# An antibody Fv against the helices of ZapA

The starting design is an antibody Fv that lies across a helical surface of the cell division protein ZapA from Bacteroidales. Every structure and outcome here comes from computation rather than experiment.

Target: MNDKLKINLIIAGSSHTLFIKPEEEELIRKAAKLIEIKLANYTGRLGADKTKTQQDFLSMTALELSYAYLKMKESRDVDMLAQSIKELDEDLGGYLKND

Starting design: VH: QVQLQQSGAELVRAGSSVKMSCKASGYTFTDYDMNWVKQRPGQGLEWIGYIDPGSGRTSYNEKFKGKTTLTVDRSSSTAYMQLRSLTSEDAAVYFCARGPPRVFVWSTSRFESWGQGTTLTVSS VL: DIQMTQTTSSLSASLGDRVTISCRASQDVFYDLNWYQQKPDGTVKLLIYYAIFLHSGVPSRFSGSGSGTDYSLTISNLEHEDIATYFCQQNLSLSPTFGGGTKLEIK

Predicted starting complex, target first:
Amino acid sequence: MNDKLKINLIIAGSSHTLFIKPEEEELIRKAAKLIEIKLANYTGRLGADKTKTQQDFLSMTALELSYAYLKMKESRDVDMLAQSIKELDEDLGGYLKND
Amino acid sequence: QVQLQQSGAELVRAGSSVKMSCKASGYTFTDYDMNWVKQRPGQGLEWIGYIDPGSGRTSYNEKFKGKTTLTVDRSSSTAYMQLRSLTSEDAAVYFCARGPPRVFVWSTSRFESWGQGTTLTVSS
Amino acid sequence: DIQMTQTTSSLSASLGDRVTISCRASQDVFYDLNWYQQKPDGTVKLLIYYAIFLHSGVPSRFSGSGSGTDYSLTISNLEHEDIATYFCQQNLSLSPTFGGGTKLEIK
């Protein structure tokens, strides 16, 4: 039986109710904290601009975090390819030596 | 190519003020925040603050708010830092530094270009 | 303020070695951490940003790693020009802070 934990998160002034696996609570709360930190940074830097709203700052937060995610994923994909090439080179060298 | 050319070494009496400069070239001066960083021997690096040369808006590390005034001259693409009421604690090397364009607000404190530093000595 | 700690103030190594410089933050900085190199003449360069990305023009023998509060800069195949002091810097908050630096010397 999968037991779910009910949690409440405040993100950008809005309350959100989630039902999660208990082992994921820490990571989910850290994710919410990161959103709030970035939102506070944009508000602090751009809040004097009266043409900007909280929706703008939340959009900028989402863009930054999405860009960081995609860039980190791209870096990992390159590392996986480089490791695959290294493993192939080692396998080929071993094969040639054993012949 | 981005260059940040800082003014020469200063020897200044305790209690007085000093104003040092950072002349920028190789990029659009008003598109980037200009940051200032302090380095005392054996103390590492401390961020002082930044100025937006387009608007003149500043942001200061709380530690430096009574000490420091940041200004710019857009026509000469030059940033200035004034330190007041000098003490021996102000003797340091001071750097100007620039990050990515302001339109990338999430990374303005990624200091991609640095000036050569201005050494400040404070005499009794 | 987020405190950045580099507990090793100096480090000696031989040419060709692999060295690792550590940095610890007082709280999770979510990979928002940069590494800088200061040469003996005082010049400062950005090496790594967002914990793992190599800045343009930096040799591939430099790499960054870590997560949470613990981050590292690794230099493989150490060369003479790598004699420098290395600083970490958190970029998570609006008031960035630096580690105390790690001076690297070649034996």

Binder residues are marked HC (heavy chain) or LC (light chain), and unmarked residues belong to the target. Numbering is sequential along each chain, with no antibody scheme applied.

The third heavy-chain loop, CDR-H3, rests against Tyr42, Leu63, Glu64 and Tyr67, while HC Asp33 pairs with Arg45. The light chain covers one stretch from Lys30 to Arg45 and another from Ala68 to Ser75.

## CDR-H3 and the surrounding loops

HC Asp33 forms a salt bridge with Arg45, HC Val105 touches Tyr42, and LC Phe30 covers Lys30 and Leu34. Will the target be bound less tightly after HC p.Asp33Ser, HC p.Val105Ile and LC p.Phe30Gly?

Prediction: Yes, far less tightly than by the starting design. No reliable binding pose emerges. Removing both a charge pair and an aromatic contact may be responsible, but their effects cannot be separated.

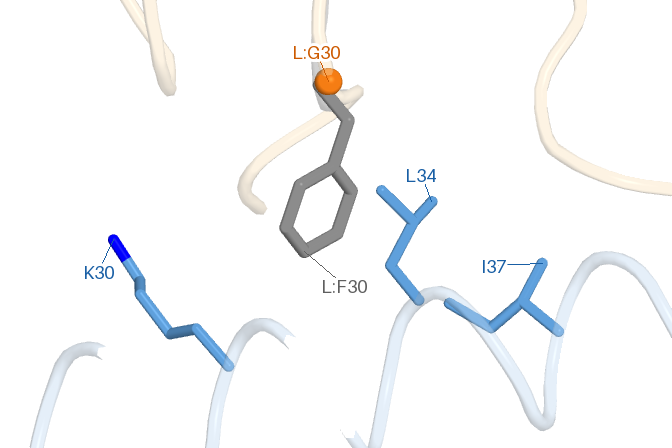
LC p.Phe30Gly is overlaid on the earlier pose, with the old side chain gray, the new residue orange, and target Lys30, Leu34 and Ile37 blue. Dashes in these pictures mark polar contacts in a single prediction; the text goes by what most predictions agree on, which may be fewer bonds.

HC Arg102 only grazes Arg45, and LC Ser93 brushes Asn41. Is the variant with HC p.Arg102Asn and LC p.Ser93Pro an improvement or a regression?

Prediction: A large regression, leaving the Fv's placement uncertain. Such faint contacts do not explain it, though proline may distort the light-chain loop.

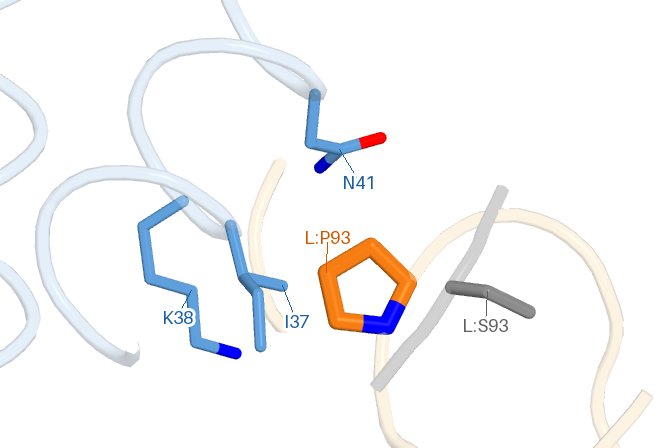
LC p.Ser93Pro appears beside target Ile37, Lys38 and Asn41.

HC Trp106 lies against Leu63, Glu64 and Tyr67. How does the HC p.Trp106Gly variant bind compared with the starting design?

Prediction: It binds more tightly and becomes the current lead. The glycine only skims Tyr42 and Glu64, so the gain probably comes from letting the loop settle differently. A large side chain can touch the target broadly and still obstruct a better fit.

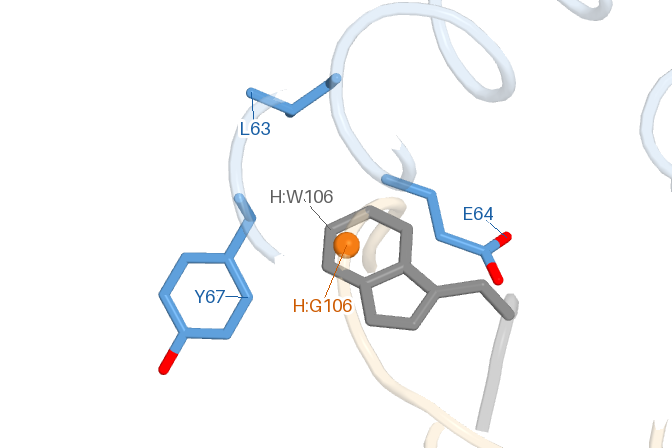
HC p.Trp106Gly is shown near target Leu63, Glu64 and Tyr67, with the old binder overlaid on the new pose.

HC Val105 now touches Leu63, while HC Val103 has no steady partner. Is binding diminished with HC p.Val103Ile and HC p.Val105Leu?

Prediction: No, it is enhanced, and both substitutions are carried forward. HC Leu105 reaches Leu63, Glu64 and Tyr67, and HC Ile103 grazes Met60. HC Phe104 settles on Arg45, while the backbone at HC Gly106 and HC Ser107 hydrogen-bonds to Glu64. Leucine plausibly fills the surface that tryptophan vacated, although neither substitution is tested alone.

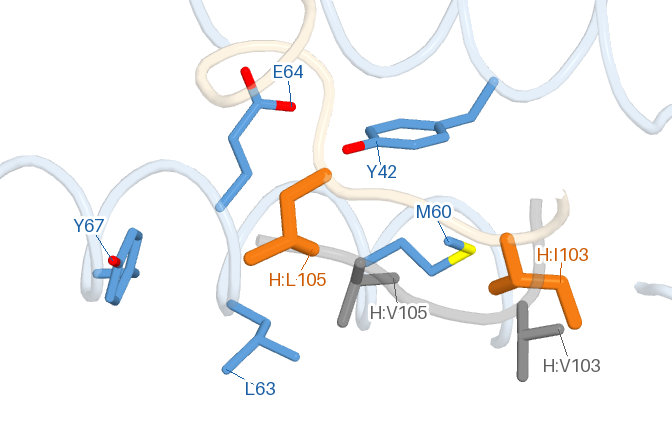
HC p.Val105Leu and HC p.Val103Ile appear with target Tyr42, Met60, Leu63, Glu64 and Tyr67.

HC Thr108 leans on Tyr67. Weaker or stronger: the binder with HC p.Thr108Met?

Prediction: Neither, so threonine stays. Methionine keeps Tyr67 and extends to Ala68 and Lys71, but HC Gly106 loses a backbone hydrogen bond to Tyr42. The two effects may roughly cancel.

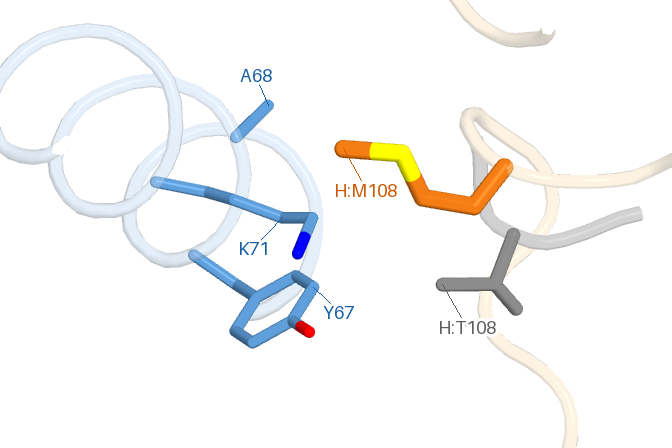
HC p.Thr108Met appears beside target Tyr67, Ala68 and Lys71.

## The light-chain flanks and the heavy-chain centre

HC Arg57 hydrogen-bonds to the backbone of Arg45, LC Phe30 covers Lys30 and Leu34, and LC Phe53 meets Lys71 and Met72. Will the target be bound less tightly after HC p.Arg57Phe, LC p.Phe30Met and LC p.Phe53Tyr?

Prediction: Yes, far less tightly. HC Phe57 finds no steady partner, LC Met30 keeps only Leu34, and LC Tyr53 only Lys71. CDR-H3 also shifts, with HC Leu105 leaving Tyr67. Thinner packing at several sites probably adds up.

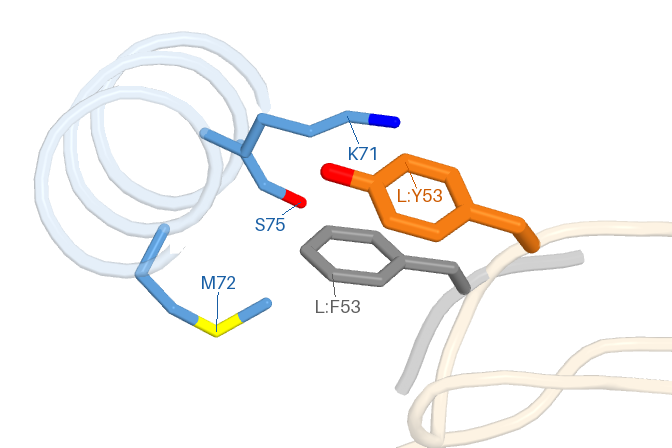
LC p.Phe53Tyr appears with target Lys71, Met72 and Ser75.

The HC Gly106 backbone bonds to Tyr42 and Glu64, LC Phe30 rests on Lys30 and Leu34, and LC Tyr49 brushes Lys71. Do HC p.Gly106Lys, LC p.Phe30Leu and LC p.Tyr49Phe bring an improvement or a regression?

Prediction: A large regression, with no dependable pose. Lysine may crowd a turn that suits glycine, and leucine may substitute poorly for a flat ring.

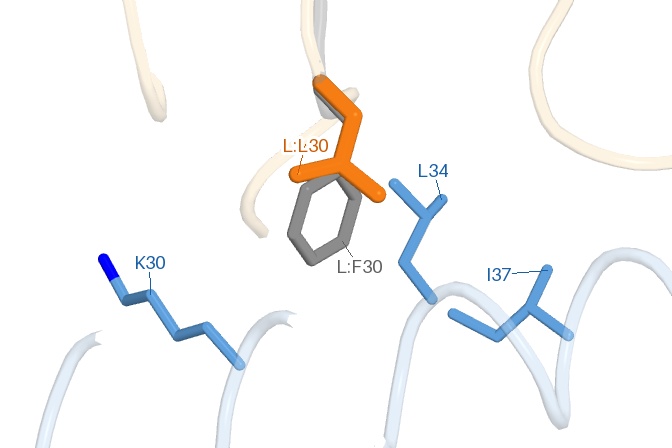
LC p.Phe30Leu is overlaid on the earlier pose near target Lys30, Leu34 and Ile37.

HC Asp33 pairs with Arg45, HC Ser107 touches and hydrogen-bonds to Glu64, and LC Leu94 meets Asn41 and Gly44. How does the variant with HC p.Asp33Ala, HC p.Ser107Pro and LC p.Leu94Glu bind compared with the current lead?

Prediction: It binds more weakly. The pose changes, and none of the new residues holds a steady contact. Alanine cannot form the salt bridge and proline restricts the backbone, either of which could contribute.

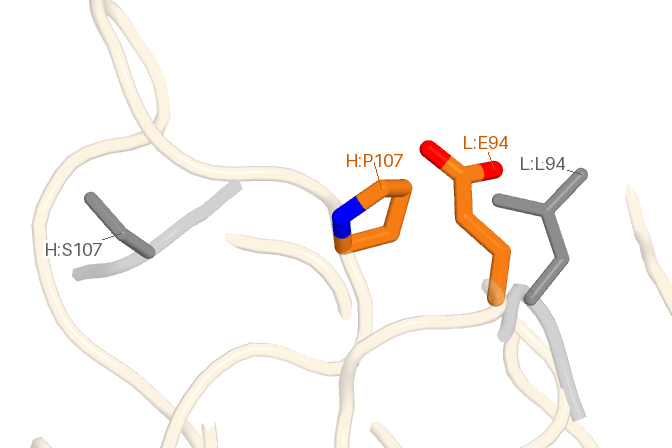
HC p.Ser107Pro and LC p.Leu94Glu are shown with the old binder overlaid on the new pose.

HC Phe104 touches Arg45, and HC Leu105 spans Leu63, Glu64 and Tyr67. LC Leu92 meets Ile37 and bonds to Asn41 through its backbone. Is binding diminished with HC p.Phe104Thr, HC p.Leu105Val and LC p.Leu92Arg?

Prediction: Yes, greatly diminished, and no convincing complex forms. Likely causes are the smaller hydrophobic side chains in CDR-H3 and the charge introduced beside nonpolar Ile37.

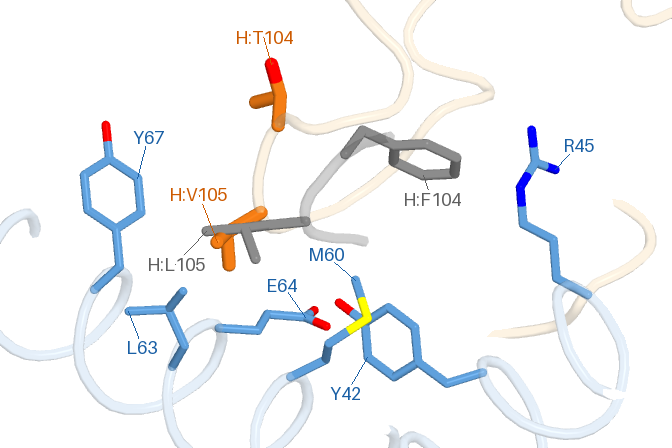
HC p.Leu105Val and HC p.Phe104Thr are overlaid on the earlier pose near target Arg45, Leu63, Glu64 and Tyr67.

HC Leu105 covers the Leu63 patch, the HC Gly106 backbone bonds to Tyr42 and Glu64, and LC Tyr50 lies on Ala68 and Met72. Weaker or stronger: the binder with HC p.Leu105Asp, HC p.Gly106Lys and LC p.Tyr50Thr?

Prediction: Much weaker, without a trustworthy pose. Aspartate would be costly to bury near acidic Glu64, though the lysine or the missing ring could matter as much.

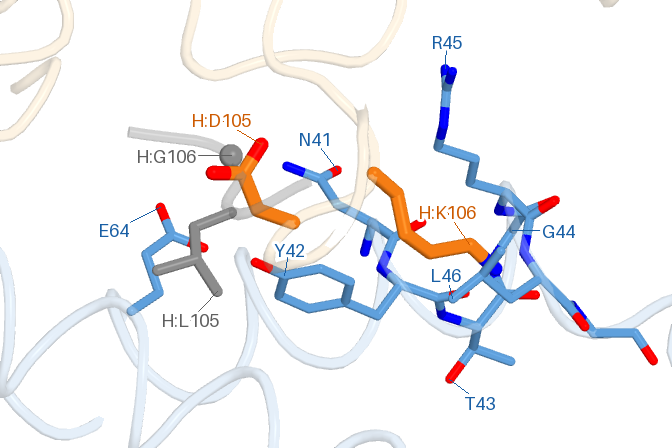
HC p.Leu105Asp and HC p.Gly106Lys are overlaid on the earlier pose near target Asn41, Tyr42, Arg45 and Glu64.

HC Tyr50 and HC Phe104 both lie against Arg45, the tyrosine adding a hydrogen bond, while LC Leu92 contacts Ile37 and Asn41. Will the target be bound less tightly after HC p.Tyr50Trp, HC p.Phe104Asn and LC p.Leu92Ser?

Prediction: Yes, less tightly. HC Trp50 merely grazes Gly44. HC Asn104 and LC Ser92 make backbone hydrogen bonds to Arg45 and Asn41 respectively, but the old packing is gone. New contacts with Leu46 and Ala48 apparently fail to compensate.

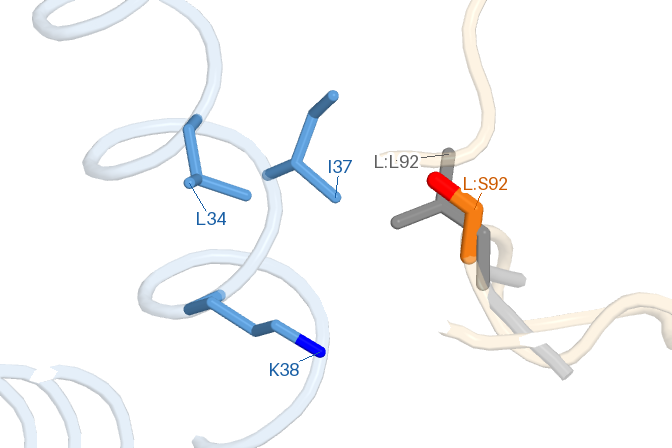
LC p.Leu92Ser appears beside target Leu34, Ile37 and Lys38.

LC Phe30 covers Lys30 and Leu34, LC Phe53 meets Lys71 and Met72, and LC Leu94 touches Asn41 and Gly44. Is the variant with LC p.Phe30Ala, LC p.Phe53Gly and LC p.Leu94His an improvement or a regression?

Prediction: A large regression, and the current lead stands. LC Ala30 retains only Leu34, LC Gly53 loses contact, and LC His94 skims Asn41. Stripping rings from both light-chain flanks probably leaves too little surface buried.

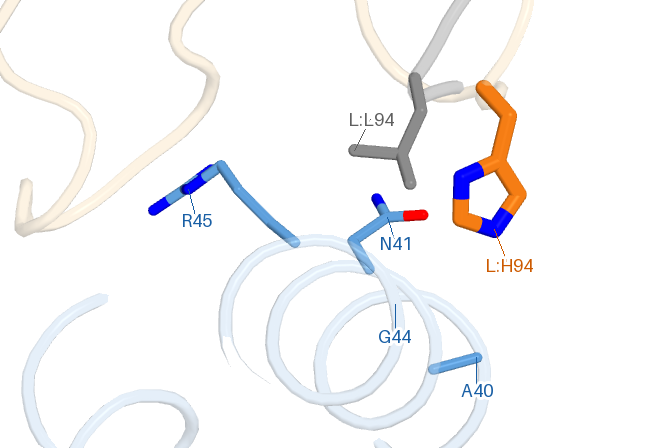
LC p.Leu94His appears with target Ala40, Asn41, Gly44 and Arg45.

## The light chain around Lys38 and Met72

LC Asp32 forms a salt bridge with Lys38 but also sits near the like charge of Glu64. LC Tyr31 rests on Met72, and LC Ser93 brushes Asn41. How does the variant with LC p.Tyr31Asn, LC p.Asp32Tyr and LC p.Ser93Leu bind compared with the current lead?

Prediction: It binds more tightly, and all three substitutions are kept. LC Tyr32 lies along Lys38 and hydrogen-bonds to Glu64, while the other two new residues make only light contact. CDR-H3 gives up backbone bonds to Glu64 and some packing on Arg45. Trading repulsion for a hydrogen bond plausibly outweighs these losses and the lost salt bridge, though that substitution is not isolated.

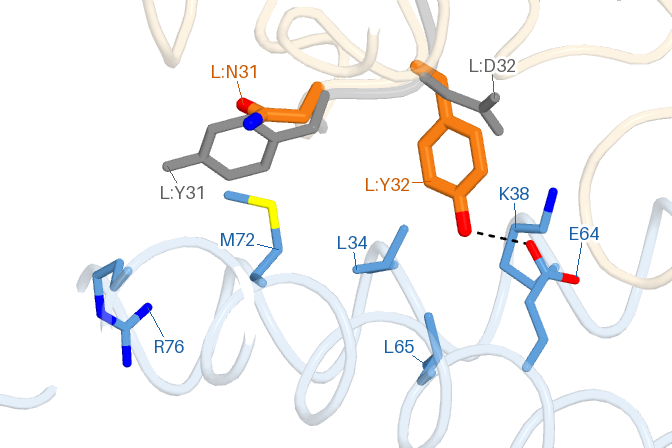
LC p.Asp32Tyr and LC p.Tyr31Asn appear with target Lys38, Glu64 and Met72.

LC Phe53 now spans Lys71, Met72 and Ser75. LC Leu93 grazes Ile37 and Asn41, and LC Leu94 meets Asn41, Gly44 and Arg45. Is binding diminished with LC p.Phe53His, LC p.Leu93Trp and LC p.Leu94Ser?

Prediction: No, it is about the same, and the current lead stays. LC His53 keeps only Lys71, but LC Trp93 presses on Ile37, LC Ser94 hydrogen-bonds to Asn41, and the LC Leu92 backbone bonds to Lys38. Gains seem to balance losses.

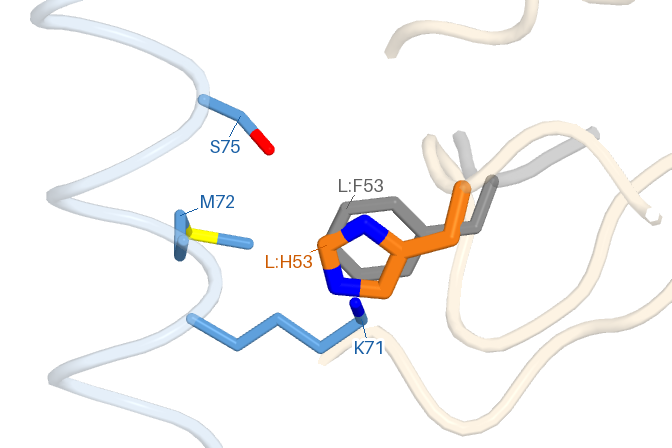
LC p.Phe53His appears beside target Lys71, Met72 and Ser75.

## Arg45 and the neighbouring patches

HC Arg57 bonds to the Arg45 backbone, whereas HC Ser55 and HC Pro100 have no steady target contact. Weaker or stronger: the binder with HC p.Ser55Thr, HC p.Arg57Ser and HC p.Pro100Gly?

Prediction: Stronger, making this variant the current lead. None of the new residues holds the target, so the effect looks indirect. HC Tyr50 gains a hydrogen bond to Arg45, and HC Phe104 reaches Met60 and takes over Leu63 from HC Leu105. Glycine may free CDR-H3 to rearrange, and removing a positive charge near Arg45 may also help.

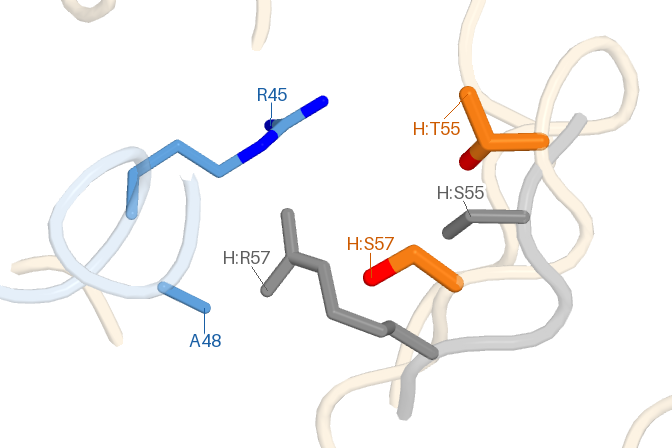
HC p.Arg57Ser and HC p.Ser55Thr appear with target Arg45 and Ala48.

HC Tyr50 holds Arg45, and HC Phe104 now covers Met60, Leu63, Glu64 and Tyr67. HC Leu105 touches Asn41, Tyr42 and Arg45, with backbone bonds to Tyr42 and Glu64. Will the target be bound less tightly after HC p.Tyr50Trp, HC p.Phe104Ala and HC p.Leu105Tyr?

Prediction: Yes, less tightly. HC Trp50 touches Arg45 without the hydrogen bond, HC Ala104 offers only a backbone bond to Tyr42, and HC Tyr105 moves to Leu63. The hydrophobic patch is probably left underfilled.

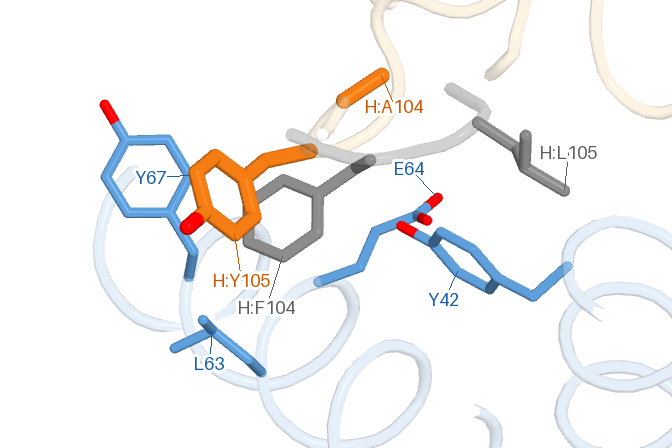
HC p.Leu105Tyr and HC p.Phe104Ala are shown near target Tyr42, Leu63, Glu64 and Tyr67, with the old binder overlaid on the new pose.

HC Ile103 lightly brushes Tyr42 and Met60. Is HC p.Ile103Ala an improvement or a regression?

Prediction: Neither; it performs on par, and isoleucine stays. Alanine makes the same faint contacts, suggesting that bulk here matters little.

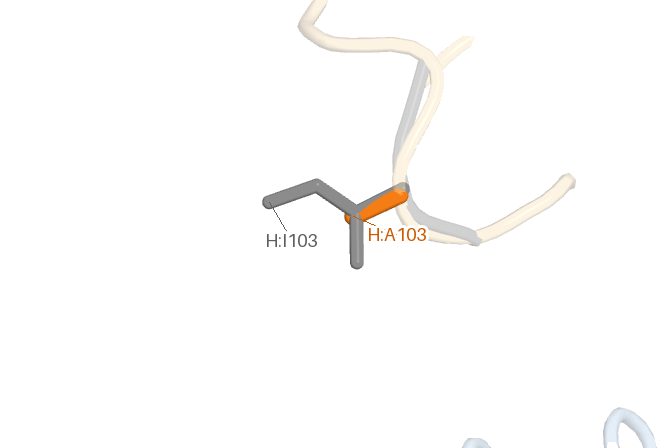
HC p.Ile103Ala is shown with no target residue close enough to draw.

HC Tyr50 touches and hydrogen-bonds to Arg45, LC Ile52 rests on Met72, and LC Leu92 contacts Ile37 and Asn41. How does the variant with HC p.Tyr50Gly, LC p.Ile52Pro and LC p.Leu92His bind compared with the current lead?

Prediction: It binds more weakly. Both light-chain positions keep their partners, and LC His92 even adds hydrogen bonds to Lys38. However, HC Gly50 lets go of Arg45 and HC Leu105 loses its bond to Glu64, which makes the missing tyrosine the likeliest cause.

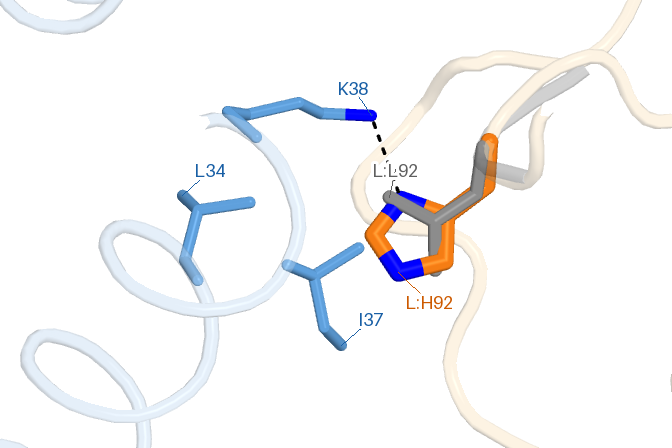
LC p.Leu92His appears beside target Leu34, Ile37 and Lys38.

## The whole interface

The best design carries HC p.Ser55Thr, p.Arg57Ser, p.Pro100Gly, p.Val103Ile, p.Val105Leu and p.Trp106Gly, together with LC p.Tyr31Asn, p.Asp32Tyr and p.Ser93Leu. It is predicted to bind far better than the starting design, through a confidently modelled interface.

Final design: VH: QVQLQQSGAELVRAGSSVKMSCKASGYTFTDYDMNWVKQRPGQGLEWIGYIDPGTGSTSYNEKFKGKTTLTVDRSSSTAYMQLRSLTSEDAAVYFCARGGPRIFLGSTSRFESWGQGTTLTVSS VL: DIQMTQTTSSLSASLGDRVTISCRASQDVFNYLNWYQQKPDGTVKLLIYYAIFLHSGVPSRFSGSGSGTDYSLTISNLEHEDIATYFCQQNLLLSPTFGGGTKLEIK

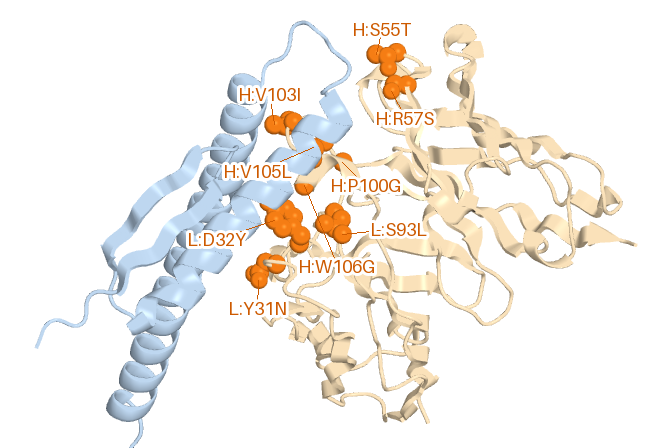
The final complex shows the target in pale blue and the binder in pale orange, with side chains that differ from the start as orange spheres.

The predictions favor a CDR-H3 that combines hydrophobic side chains with an accessible backbone. HC Phe104 covers Met60, Leu63 and Tyr67, HC Leu105 lies against Tyr42, and the backbone through HC Gly106 bonds to Glu64. That glycine is the only gain traced to a single substitution.

Around this centre, they favor an acid and a tyrosine for Arg45 (HC Asp33 and HC Tyr50) and a neutral, hydrogen-bonding ring between Lys38 and Glu64 (LC Tyr32). The flanks suit aromatic or aliphatic packing: LC Phe30 on Lys30 and Leu34, LC Leu92 on Ile37, and LC Tyr50, LC Ile52 and LC Phe53 around Met72. HC positions 103 and 108 and LC positions 53, 93 and 94 tolerate some variation.

Mostly on the evidence of combined substitutions, the predictions disfavor bulk at HC 106, small residues at HC 104, charges on the hydrophobic patches, proline in the contact loops, and replacement of HC Asp33, HC Tyr50 or LC Phe30.